The target is a lipoprotein from Planctomycetaceae.

Target sequence: MARISRPTIVLLCLLMLTGCGYGEVSPQTYELAKAIHNVSSRQQAEKLPQVNELIASSLKEGQISEQEAEWLRTIVAHADEGDWEEAAKQSRRIMEDQVQY

Starting nanobody, numbered sequentially along the chain: QVQLVESGGGLVQAGDSLRLSCAASGRTFSIYSMGWFRQALGKEREFVAVIDWSGTSTYYTDSVKGRFTISRDNAKNTVYLQMNSLKPEDTAVYYCARAEDILQPLPTDESDYAYWGQGTQVTVSS

A model of the two together, with the target as the first chain:
Amino acid sequence: MARISRPTIVLLCLLMLTGCGYGEVSPQTYELAKAIHNVSSRQQAEKLPQVNELIASSLKEGQISEQEAEWLRTIVAHADEGDWEEAAKQSRRIMEDQVQY
Amino acid sequence: QVQLVESGGGLVQAGDSLRLSCAASGRTFSIYSMGWFRQALGKEREFVAVIDWSGTSTYYTDSVKGRFTISRDNAKNTVYLQMNSLKPEDTAVYYCARAEDILQPLPTDESDYAYWGQGTQVTVSS
């Protein structure tokens, strides 16, 4: 019978949070995810600077959390690298994951 | 659901000033461009002014440039239209509107706006 110590459980939870999908998000994060999905589906690279400005401003004004900003920036980074499919998938995933809340 | 409520309209004399306010409900105000439109009796609704989400970029129809100033306060979910040097031709119902697409800067077409207020009457007598 395998015993999982508290440090091991904490480590597994941290790793699973990064790989298990998205938690509950603010309404503003939801709108940003929808915009990123639209931009990614249409491969509109010229709109990415404005997306980044909206994320930064939303964080500065306290409308989204540090965690939410990190999620959105990671998704935008996929689009910046030309991986439009992954950016569209992950932004859609944020929206889909809100159904369970 | 977003609701927009204009206030501050009234009857004034030519040359007077008036400030319109538009209170927005909802939790995403700070990422949307906001516009003012107006409709004079017997005419189509026309664009007046728009301000981007950050409040740093604005655009005005030619007939109000230099006289009207659009501004916003994101902490109060409010958009303003300061109207100076009013003329009888400024007489209209003034509408506040919220843009549909957060990534379209400074939209000027009525069809670019998804949510509208009920309007406030401004009447400028000569």

All structures and effects on binding described here are computed predictions, and none has been measured.

The first round makes D101Y in CDR3, and the binder is predicted to be far looser than the starting design, which remains the template. The binder's Asp101 only grazes the target's Lys47, yet with tyrosine there the complex has no reliable pose. So light a contact hardly explains the loss, though a negative charge near the lysine may matter.

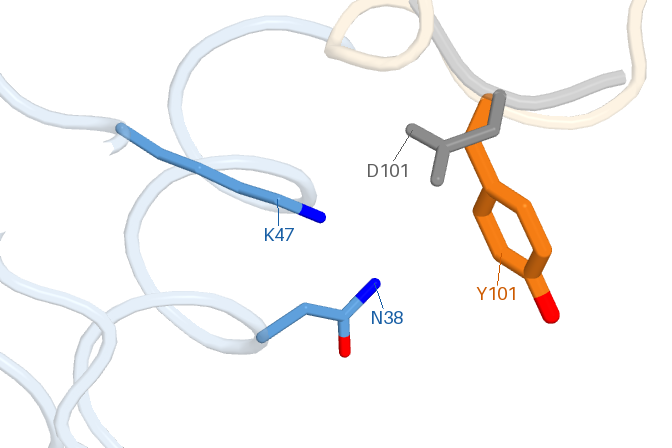
D101Y beside the target's Asn38 and Lys47, with the old side chain in gray, the new one in orange and target residues in blue. Only one of the repeated predictions is pictured each time, with dashes for its possible hydrogen bonds; some don't hold up in repeat predictions, and the text doesn't count them.

The next mutation is I31L in CDR1, and the predicted interaction with the target benefits. Ile31 rests against the target's Gln28 and Leu54; leucine keeps these and also reaches the target's Glu31 and Leu32. Moving the branch farther from the backbone seems to fit the same hydrophobic bulk better between the target's leucines. The binder's Ser30 also gains a hydrogen bond to the target's Gln63. This variant becomes the template.

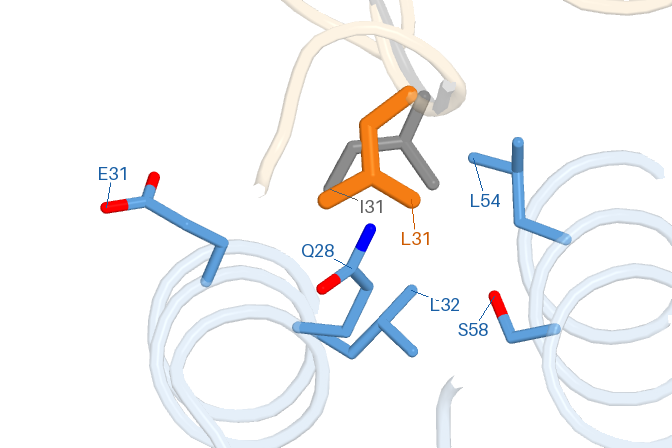
I31L with the target's Gln28, Glu31, Leu32, Leu54 and Ser58.

D101T, when placed in the template, is predicted to weaken binding sharply and is dropped. Aspartate's faint contact with the target's Lys47 gives way to an unsettled complex. Threonine is small, so bulk alone is an unlikely explanation at this position; what it shares with tyrosine is the missing charge.

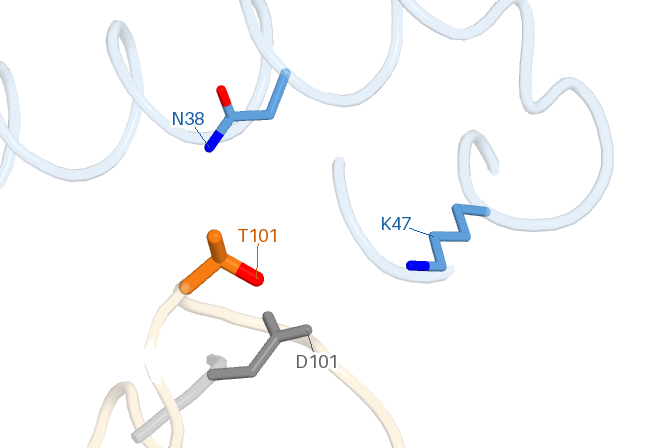
D101T with the target's Asn38 and Lys47.

Combining L31V in CDR1 with L103S in CDR3 gives a binder that is likely far looser than the template. The binder's Leu103 normally lies against the target's Ala35, Lys47, Gln50 and Val51, while Leu31 covers the patch around the target's Leu32 and Leu54. Both mutations remove hydrophobic surface, and no dependable pose remains. This round cannot divide the blame, and neither is kept.

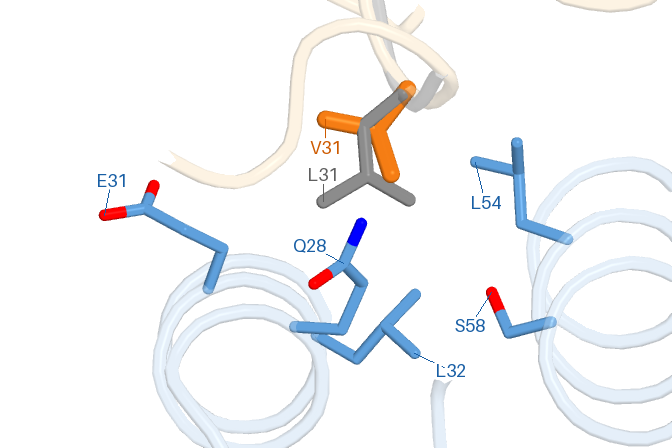
L31V, with the variant laid onto the earlier design's pose, near the target's Gln28, Glu31, Leu32, Leu54 and Ser58.

With Y32W in CDR1, the modelled interaction improves. Tyr32 donates a hydrogen bond to the target's Glu31, whereas tryptophan lies against that residue, and the binder's Thr28 loses touch with the target's Gln28. A broad ring covering the glutamate's side chain appears to be worth more than the hydrogen bond. Trp32 joins Leu31 in the template.

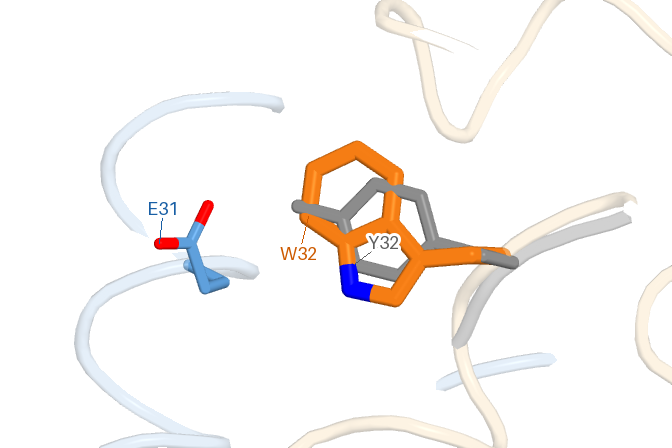
Y32W with the target's Glu31.

Placing I102P in CDR3 shifts predicted binding strongly for the worse, and the template stands. Ile102 sits against the target's Ala35 and Leu54, and its backbone hydrogen-bonds to the target's Gln50. With proline the binder cannot be placed with confidence. The ring has less reach than isoleucine and constrains the backbone, either of which could spoil the fit.

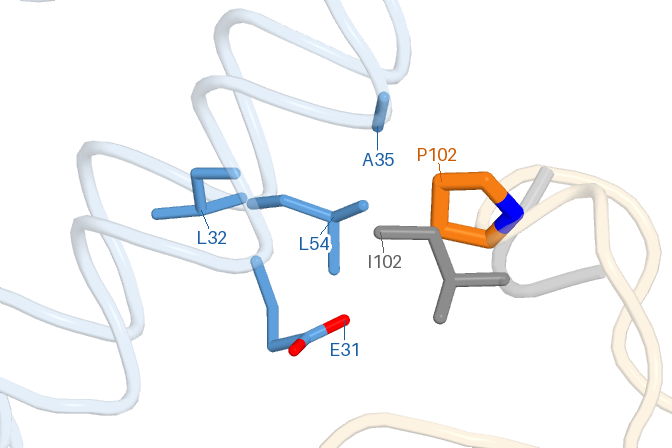
I102P with the target's Glu31, Leu32, Ala35 and Leu54.

The following round pairs T28P in CDR1 with I102E, and binding is expected to be much looser than the template's. The binder's Thr28 touches the target's Pro27 and Glu31, and Ile102 occupies the nonpolar surface at Ala35 and Leu54. The variant finds no convincing pose and is discarded. A carboxylate on that surface is a plausible cause, but the proline may contribute.

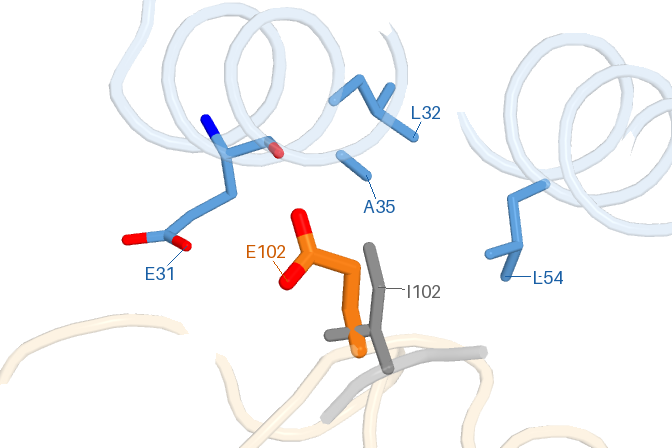
I102E, with the variant laid onto the earlier design's pose, near the target's Glu31, Leu32, Ala35 and Leu54.

The predicted interaction is essentially unaffected by S33A in CDR1. Neither serine nor alanine makes a lasting contact with the target, so the hydroxyl seems dispensable. With nothing gained, the template keeps Ser33.

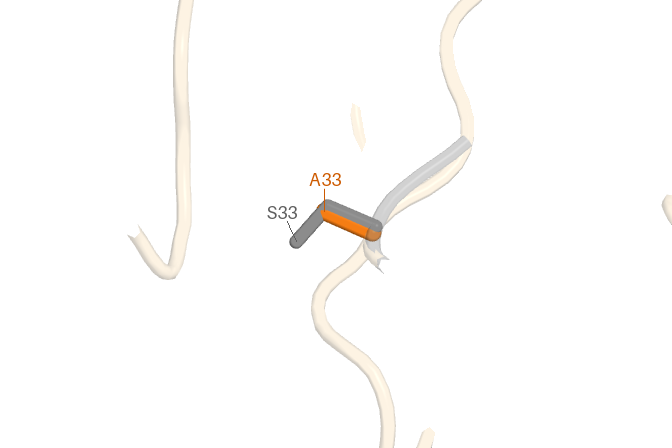
S33A, with no target residue close enough to be drawn.

S30W and L103A, placed together in the template, shift computed binding very unfavorably and are not carried forward. At this stage the binder's Ser30 hydrogen-bonds to the target's Gln28 and Gln63. Tryptophan replaces its hydroxyl with a large ring, while alanine removes most of the side chain that reaches from position 103 to the target's Ala35 and Val51. Either could explain why the pose becomes uncertain.

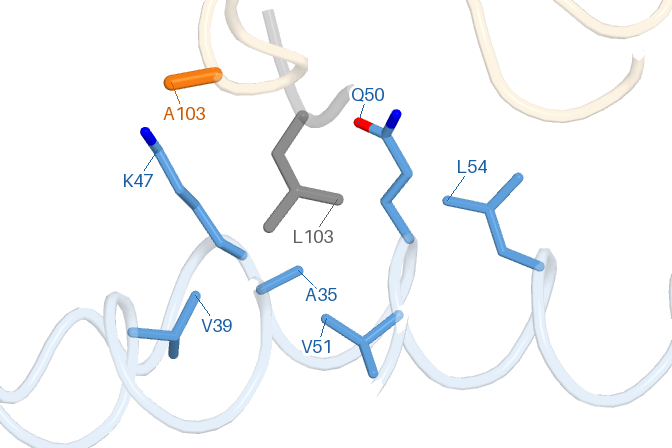
L103A, with the variant laid onto the earlier design's pose, near the target's Ala35, Val39, Lys47, Gln50, Val51 and Leu54.

Q104N in CDR3 gives a binder likely on par with the template. Although it adjoins Leu103, this position has no persistent contact with the target as either amide, which probably explains why shortening it matters so little. Gln104 stays.

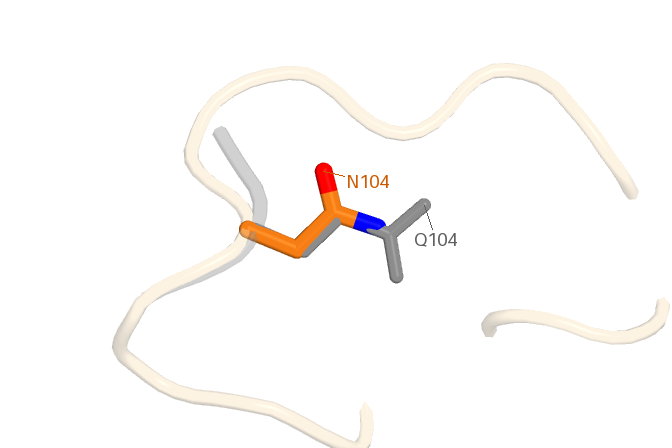
Q104N, with no target residue near enough to be shown.

In the I102N variant, the predicted interaction suffers severely. Asparagine is close to isoleucine in size but offers a polar amide to the target's Ala35 and Leu54, and no trustworthy pose emerges. It can still make backbone hydrogen bonds, so the result points to the hydrophobic side chain as the main contribution of Ile102, which is retained.

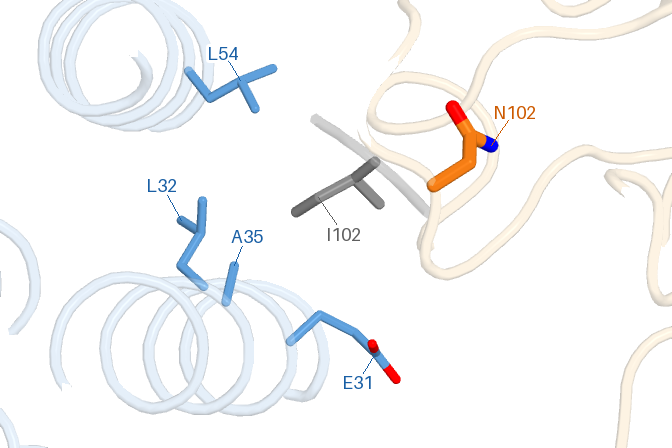
I102N, with the variant laid onto the earlier design's pose, near the target's Glu31, Leu32, Ala35 and Leu54.

Introducing L31Y with I102V moves predicted binding far below the template's, and both are dropped. The binder's Leu31 and Ile102 each touch the target's Leu54, so this pair disturbs the same patch twice, and the binder has no clear placement. Tyrosine may crowd the site or valine may underfill it; the two effects cannot be separated.

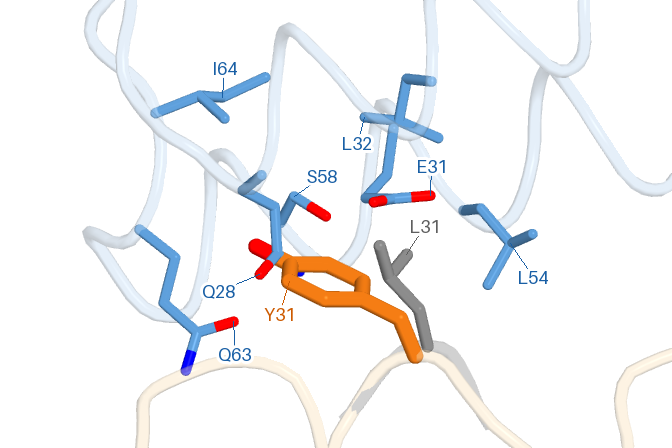
L31Y, with the variant laid onto the earlier design's pose, near the target's Gln28, Glu31, Leu32, Leu54, Ser58, Gln63 and Ile64.

With W32V, the binder is likely much looser than the template. Tryptophan leans on the target's Glu31, while valine makes no sustained contact with the target. Both tyrosine and tryptophan reach the glutamate, which suggests that this position needs the length of a large side chain as well as any nonpolar character. Trp32 remains.

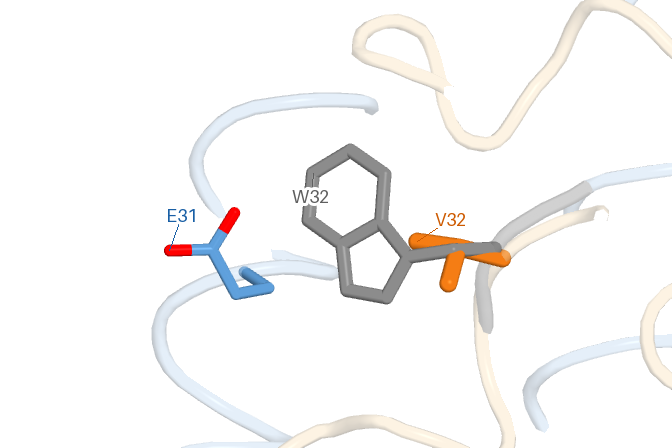
W32V with the target's Glu31.

The modelled interaction deteriorates greatly with L103K. Leucine fits among the target's Ala35, Lys47, Gln50 and Val51, but the lysine variant settles into no reliable arrangement. It probably loses the branched hydrophobic fit, and it would also bring a positive charge close to the target's Lys47. The template keeps Leu103.

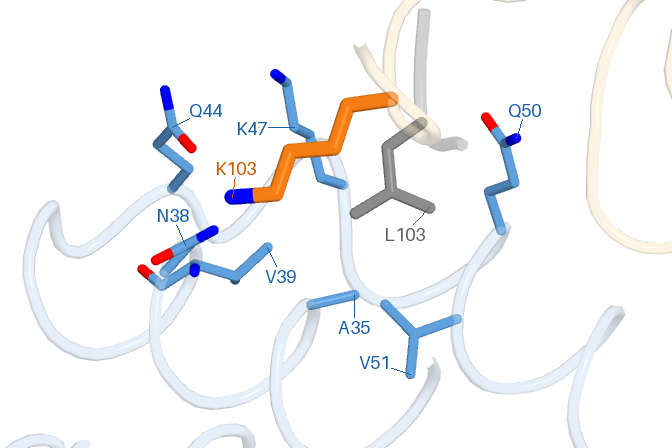
L103K, with the variant laid onto the earlier design's pose, near the target's Ala35, Asn38, Val39, Gln44, Lys47, Gln50 and Val51.

W53H in CDR2 and E100D in CDR3, when placed in the template, shift predicted binding favorably. The binder's Trp53 lies against the target's Glu53, Leu54 and Ser57. Histidine still contacts Glu53 and Leu54 and adds hydrogen bonds to Glu53 and Ser57, so a smaller, polar ring seems well matched to this partly polar stretch of helix. Position 100 has no stable target contact before or after. The contacts point toward histidine, but an indirect effect of Asp100 on the loop is possible, and the gain belongs to the pair. Both enter the template.

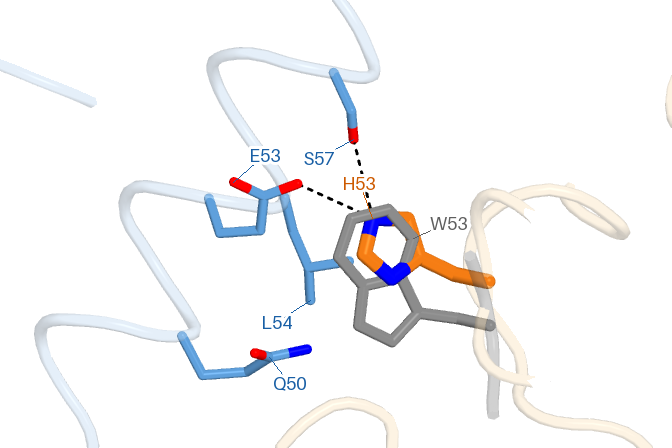
W53H with the target's Gln50, Glu53, Leu54 and Ser57.

L31Q yields a binder predicted to be far looser than this new template, and it is set aside. Leucine's contacts with the target's Gln28, Glu31, Leu32 and Leu54 give way to an ill-defined pose. Glutamine has enough length, but its amide is probably a poor partner for the target's leucines.

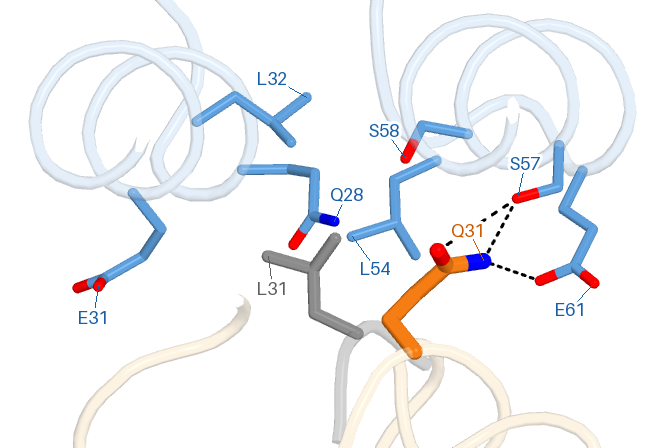
L31Q with the target's Gln28, Glu31, Leu32, Leu54, Ser57, Ser58 and Glu61.

For the variant carrying L31F and D101N, the computed interaction suffers heavily. In the current template, the binder's Asp101 forms a salt bridge with the target's Lys47. Asparagine keeps the shape but removes the charge, while phenylalanine puts a rigid ring where Leu31 nestles against the target's Leu32 and Leu54. No credible pose results, and neither is kept. This agrees with the other replacements of Asp101, although phenylalanine could also be responsible.

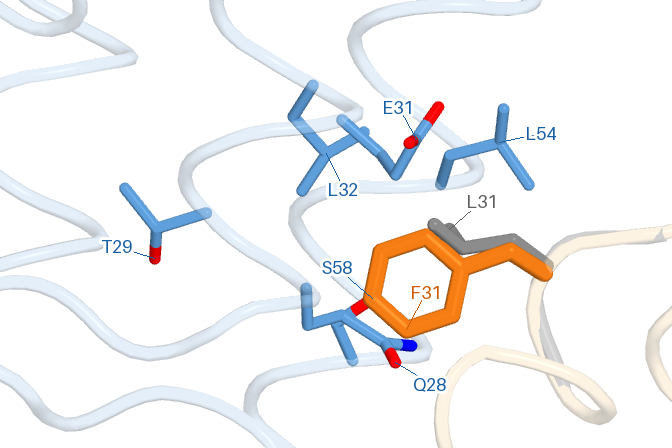
L31F, with the variant laid onto the earlier design's pose, near the target's Gln28, Thr29, Glu31, Leu32, Leu54 and Ser58.

L103S, placed alone in the template, lowers predicted binding steeply. The binder adopts a different pose: serine leaves leucine's site at the target's Ala35, Lys47, Gln50 and Val51, instead touching and hydrogen-bonding to the target's Arg42 and making a backbone hydrogen bond to its Gln44. The binder's His53 also loses its hold on the target's Glu53. The new polar contacts apparently cannot replace a hydrophobic anchor, and Leu103 stays. This mutation may therefore have been enough to explain the loss when it was paired with L31V.

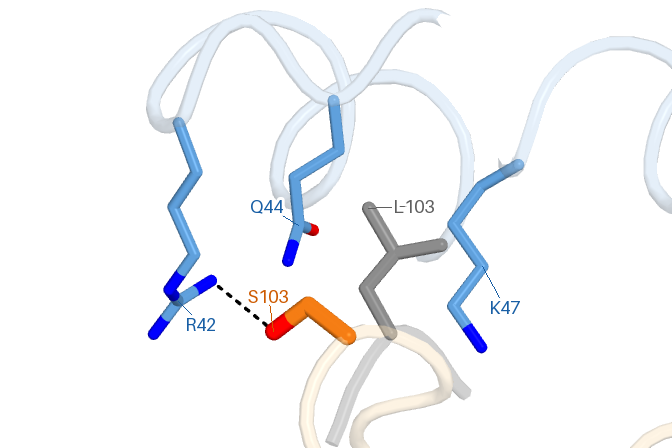
L103S, with the old binder laid onto the new pose, near the target's Arg42, Gln44 and Lys47.

S54N in CDR2 leaves the binder likely about as tight as the template. The binder's Ser54 has no regular contact with the target, and asparagine only brushes the target's Glu53 and Glu61. The backbone hydrogen bond from the binder's Ile102 to the target's Gln50 disappears with no evident net cost, suggesting that it is not essential. The mutation is not adopted.

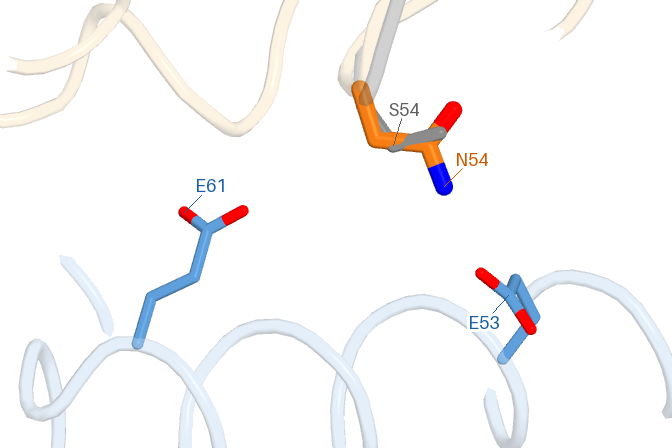
S54N with the target's Glu53 and Glu61.

The best design overall carries I31L, Y32W, W53H and E100D. It has a confidently modelled interface and is predicted to bind far better than the starting nanobody.

Final sequence: QVQLVESGGGLVQAGDSLRLSCAASGRTFSLWSMGWFRQALGKEREFVAVIDHSGTSTYYTDSVKGRFTISRDNAKNTVYLQMNSLKPEDTAVYYCARADDILQPLPTDESDYAYWGQGTQVTVSS

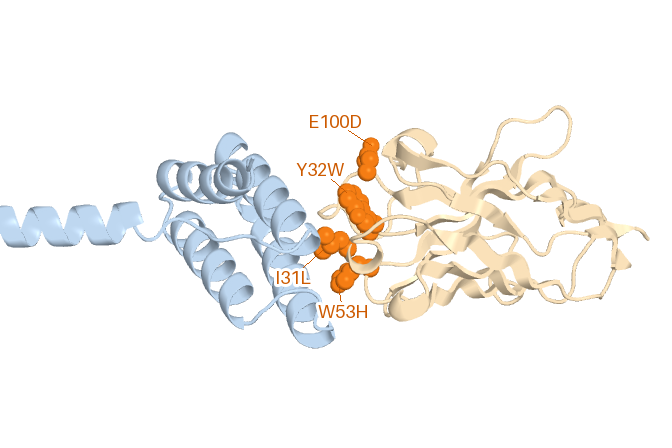
The whole final complex, with the target in pale blue, the binder in pale orange and the side chains that differ from the start as orange spheres.

The predictions favor a binder that covers the target's helical surface at Leu32, Ala35, Val51 and Leu54 with medium-sized aliphatic side chains: leucine at binder position 31, isoleucine at 102 and leucine at 103. Shape matters as well as hydrophobicity, since leucine outperforms its isomer at 31. Around this core they favor Asp101 opposite the target's Lys47, and His53, tested only together with Asp100, hydrogen-bonding to the target's Glu53 and Ser57. Binder position 32 does best with a large aromatic residue, although Trp32's contact with the target's Glu31 is not among those that persist in the final model. The binder's Arg27 and Thr28 at the target's Pro27, and its Ser30 at the target's Gln28, complete the rim, but their individual worth is untested.

The predictions argue against polar or charged side chains in the aliphatic core, proline at 102, a short side chain at 32 and loss of the negative charge at 101. Valine or aromatic residues at 31, valine at 102 and alanine at 103 appear only in poorly performing pairs, so they are suspect without being individually ruled out. Binder positions 33, 54 and 104 accept the conservative mutations tried, with no predicted gain.